Point mutations in an antibody Fv designed against the bacterial XisI protein

Target, XisI: MGKMEKHKIIVTKVVKEIAQFGSTPFEGVETQIIIDQEHGHYLLYNSGWHNNHRNYGCYLHLQVKPDGKVWVQHDGTNLDIASELVNKGIPASDIVLEFQAPYKREFLKVAA

Starting Fv: VH: QVQLQESGPGLVKPSQTLSLTCSFSGFSLSTGGMVVGWIRQPSGKGLEWLAYIKQDDFTDYNPSLKSRLTISKDTSKNQVSLKITSVTAADTAVYFCARVRFKSFAYWGQGTLVTVSS VL: DIQMTQSTSSLSASVGDRVTITCRASQRISKYLAWYQQKPGKAVKLLIYYASKLQSGVPSRFSGSGSGTDYTLTISSLQQEDFATYFCQQSYNFHPTFGQGTKLEIK

Residues were numbered sequentially along each chain, not by an antibody scheme. All structures and outcomes described here were predicted by computation, and none was measured.

The site centred on a target loop running from G22 to E27, where P25 and F26 met residues from both antibody chains. A target helix carrying E17, I18, Q20 and F21 faced the light chain and CDR-H3. Target H50, N51, H53 and N55 lay against CDR-H2, while a further loop presented target N78 and L79 to the heavy chain. Each mutant was compared with its parent, the best design up to that point.

(1) Heavy F58Y, in CDR-H2, was predicted to be severely damaging. The phenylalanine had rested against target F26, H50, H53 and N55, whereas the mutant could not be placed reliably on the target. Tyrosine adds only a hydroxyl, which suggested little spare room at the tip of the ring.

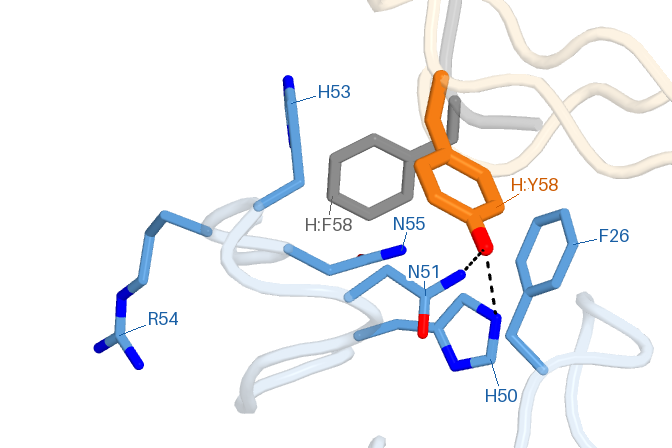
Heavy F58Y near target F26, H50, H53 and N55, with the old side chain in gray, the new one in orange and target residues in blue. These views use one predicted model apiece and draw its polar contacts as dashes; the discussion ignores those that don't recur across predictions.

(2) Light F94Q, in CDR-L3, was predicted to diminish binding sharply. The parent's ring covered target P25, F26 and E27, and no dependable complex emerged with glutamine. A flexible, polar amide was probably a poor substitute for a flat surface against proline and phenylalanine.

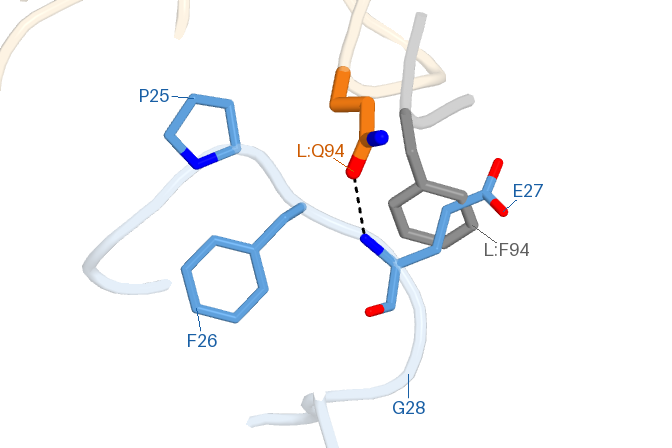
Light F94Q beside target P25, F26 and E27.

(3) In CDR-H3, heavy F102I was predicted to be highly damaging. Heavy F102 had occupied a hydrophobic patch formed by target I18, F21 and L79, and the mutant's binding mode was uncertain. Hydrophobicity alone seemed insufficient, since the shorter, branched isoleucine lacks the ring's reach and shape.

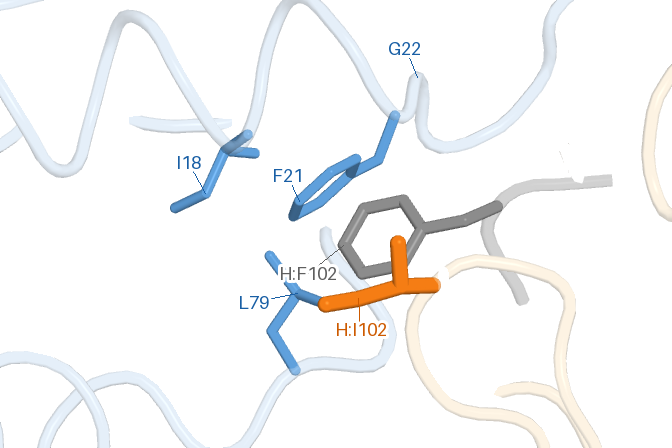
Heavy F102I with target I18, F21 and L79.

(4) Light F94Y was predicted to be tolerated, leaving binding essentially unchanged. Tyrosine kept the contacts with target P25, F26 and E27, and heavy V100 gained one with target P25. Set beside the glutamine result, this implied that the aromatic ring was what mattered. The parent was retained.

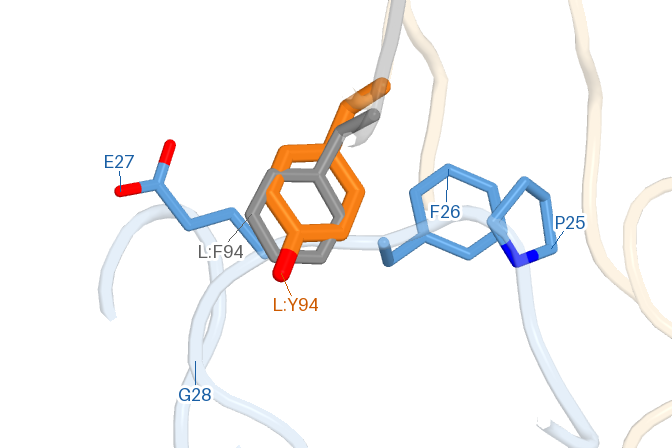
Light F94Y beside target P25, F26 and E27.

(5) Heavy Y52R, in CDR-H2, was predicted to diminish binding greatly. The tyrosine had lain against target P25 and F26, but the arginine mutant had no well-defined position on the target. A long, charged side chain was presumably ill suited to these nonpolar rings.

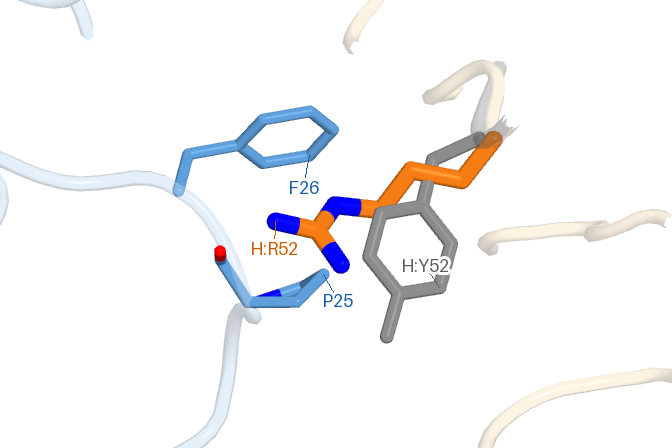
Heavy Y52R, overlaid on the parent's pose, with target P25 and F26.

(6) Heavy F58N was predicted to boost binding. Asparagine kept contact with target F26, H50 and H53, gave up target N55, and formed hydrogen bonds to target N51 and to the side chain and backbone of target H50. Elsewhere, heavy V100 reached target P25, heavy D60 lost target F26, and light K53 came near the like-charged target K88. The small amide appeared to suit this polar surface well enough to outweigh those possible costs. This mutant became the parent.

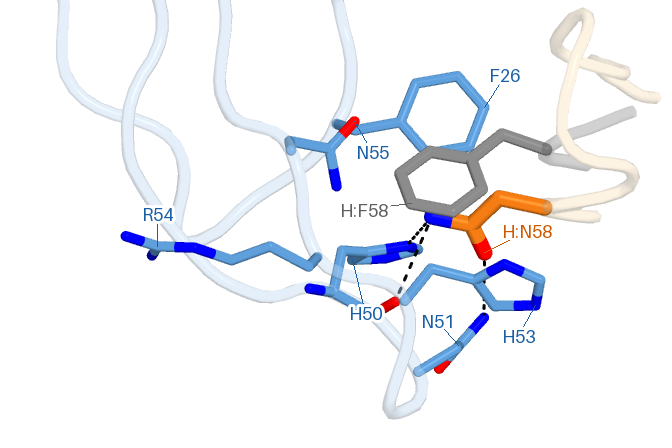
Heavy F58N among target F26, H50, N51, H53 and N55.

(7) Heavy F102E was predicted to be severely damaging. In the new parent, the ring touched target I18, F21, T77 and L79, while the glutamate mutant gave no trustworthy complex. Burying a carboxylate in this largely nonpolar patch would probably strip it of water with little in return.

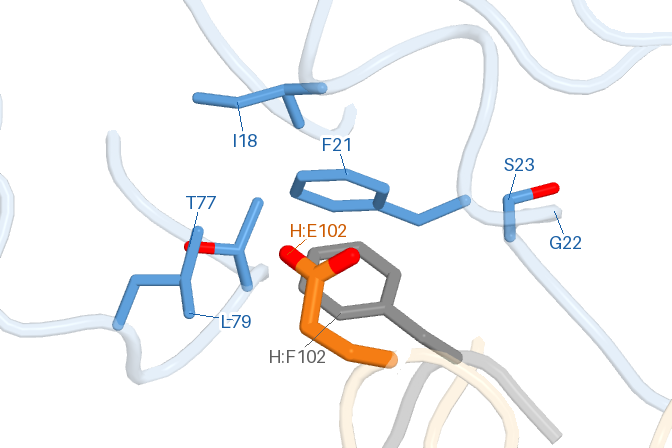
Heavy F102E, overlaid on the parent's pose, with target I18, F21, T77 and L79.

(8) Light Y50K, in CDR-L2, was predicted to diminish binding steeply. The tyrosine had leaned on Q20 and F21 of the target helix, and the lysine's contacts could not be assigned with confidence. Loss of ring-to-ring contact with target F21 was a plausible cause.

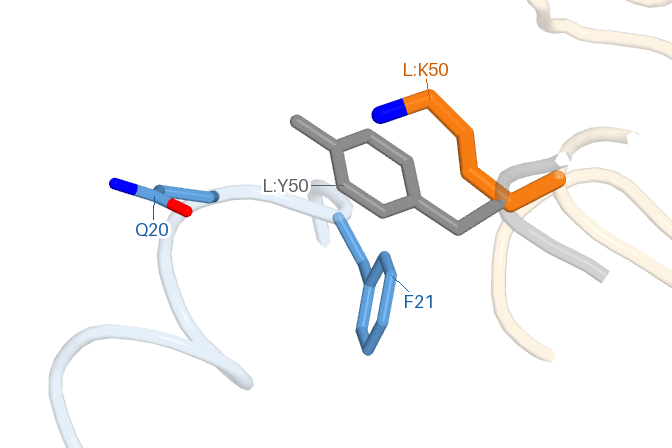
Light Y50K next to target Q20 and F21.

(9) Heavy F102Y was predicted to be strongly damaging. The parent's fit against target I18, F21, T77 and L79 gave way to an uncertain binding mode, although the ring was preserved. Together with the isoleucine and glutamate results, this pointed to a pocket selective for both shape and nonpolar character.

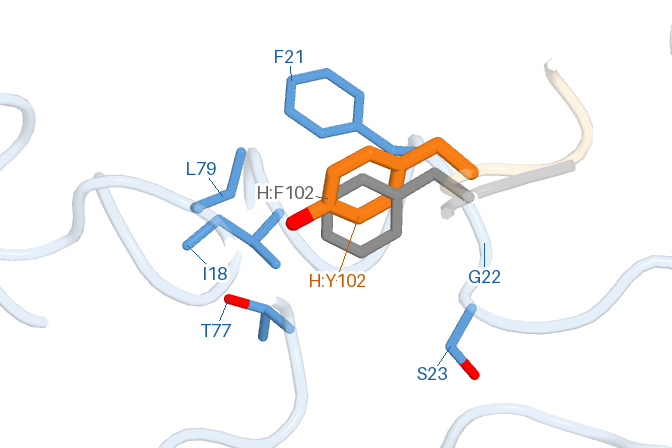
Heavy F102Y with target I18, F21, T77 and L79.

(10) Heavy Y52F was predicted to diminish binding, though not drastically. Both rings contacted target P25 and F26, and light K53 was no longer close to target K88, which should if anything have helped. The contacts therefore did not explain the preference for the hydroxyl, and tyrosine was kept.

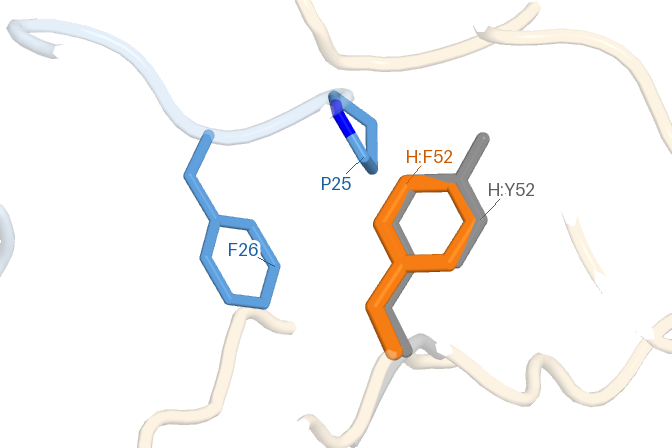
Heavy Y52F against target P25 and F26.

(11) In CDR-H2, heavy T59G was predicted to be very damaging. Threonine had hydrogen-bonded to target N51 through its own backbone, and the mutant could not be positioned with any certainty. Glycine can make the same bond in principle, so its flexibility may instead have unsettled the segment that also carried heavy N58.

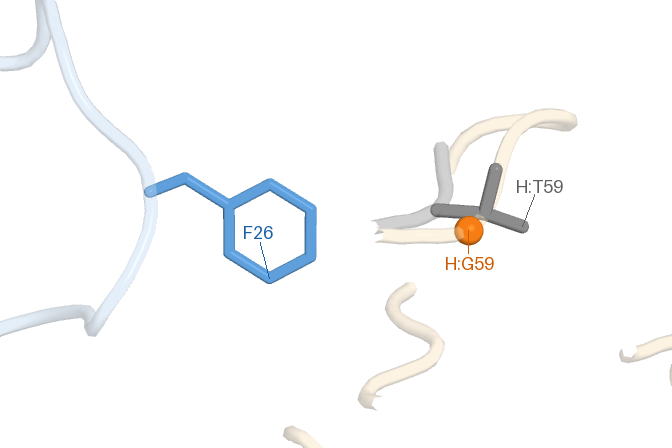
Heavy T59G, overlaid on the parent's pose, with target F26.

(12) Heavy N58W was predicted to diminish binding by a wide margin. The mutation removed the amide that bonded to target H50 and N51 alongside target F26 and H53, and no reliable arrangement replaced it. As with tyrosine, a side chain larger than phenylalanine seemed not to fit.

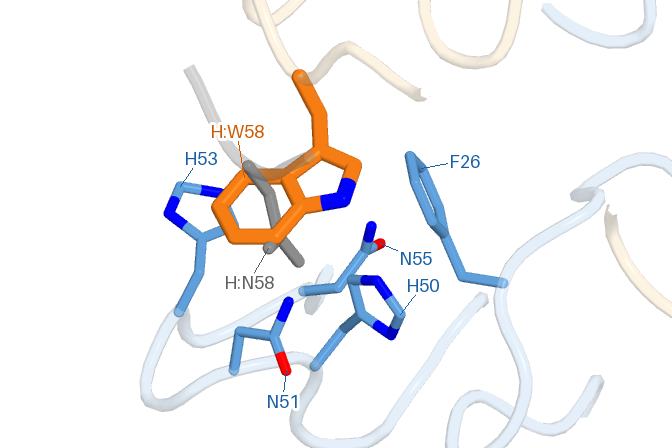
Heavy N58W among target F26, H50, N51 and H53.

(13) Heavy K103R, in CDR-H3, was predicted to be advantageous. Lysine had run along target G22, T24 and P25. Arginine stayed against target G22 and exchanged the other contacts for a hydrogen bond to the backbone of target T24, while heavy D60 regained target F26. Because the charge was unchanged, the benefit probably came from the hydrogen-bonding geometry of the guanidinium group. The mutation was carried forward with heavy F58N.

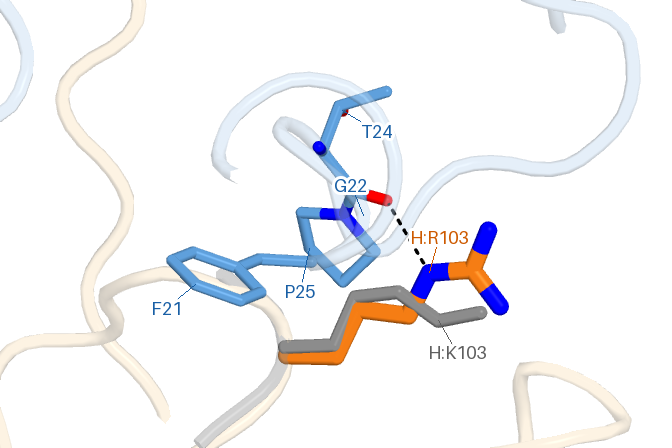
Heavy K103R alongside target G22, T24 and P25.

(14) Heavy Y52T was predicted to be highly damaging. Without the ring that had met target P25 and F26, the complex was poorly defined. Threonine retains a hydroxyl but was probably too short to cover them. Taken together, the mutations at this position suggested that both the ring and its hydroxyl contributed.

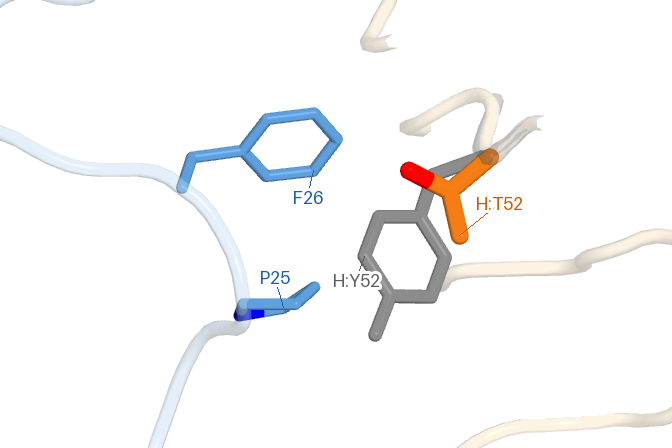
Heavy Y52T, overlaid on the parent's pose, with target P25 and F26.

(15) Heavy G32R, in CDR-H1, was predicted to boost binding. Glycine had made no persistent contact, whereas arginine lay against target G57 and hydrogen-bonded to the backbone of target C58. Relative to this parent, heavy N58 also gained a hydrogen bond to target N51. The long side chain apparently extended the interface onto a neighbouring stretch of target strand, and the mutation was kept.

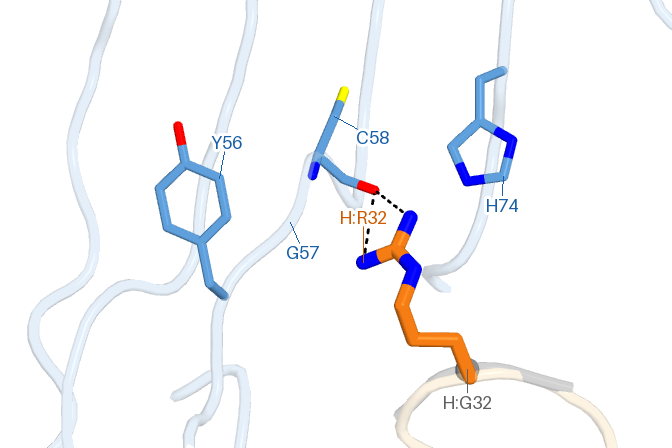
Heavy G32R near target Y56, G57, C58 and H74.

The best design combined heavy G32R, F58N and K103R with an unchanged light chain, and it was predicted to bind far better than the starting Fv, with a confidently modelled interface.

Final Fv: VH: QVQLQESGPGLVKPSQTLSLTCSFSGFSLSTRGMVVGWIRQPSGKGLEWLAYIKQDDNTDYNPSLKSRLTISKDTSKNQVSLKITSVTAADTAVYFCARVRFRSFAYWGQGTLVTVSS VL: DIQMTQSTSSLSASVGDRVTITCRASQRISKYLAWYQQKPGKAVKLLIYYASKLQSGVPSRFSGSGSGTDYTLTISSLQQEDFATYFCQQSYNFHPTFGQGTKLEIK

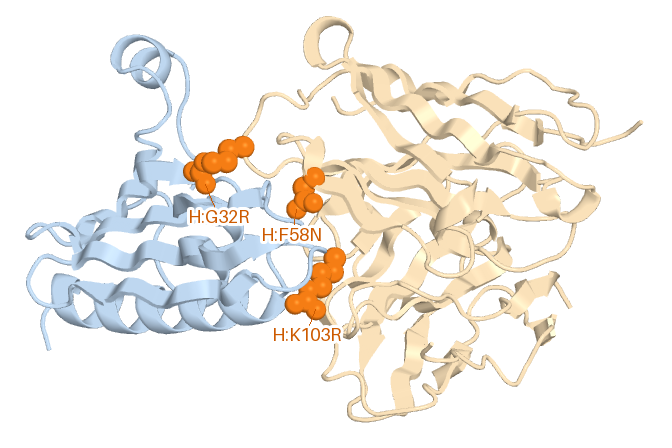
The whole final complex, with the target in pale blue, the binder in pale orange and the side chains that differ from the start as orange spheres.

Overall, the predictions favored aromatic side chains over the nonpolar parts of XisI. These were phenylalanine at heavy 102 against target I18, F21 and L79, tyrosine at light 50 against target Q20 and F21, and, around target P25 and F26, tyrosine at heavy 52 with phenylalanine or tyrosine at light 94. Around that core they favored hydrogen bonding: a compact asparagine at heavy 58 for target H50 and N51, and arginines at heavy 103 and 32 to reach the target backbone at T24 and C58, respectively. They disfavored charged or small polar replacements for the core rings, tyrosine or tryptophan at heavy 58, and glycine in place of heavy T59. Even conservative changes, namely isoleucine or tyrosine at heavy 102 and phenylalanine at heavy 52, were predicted to diminish binding.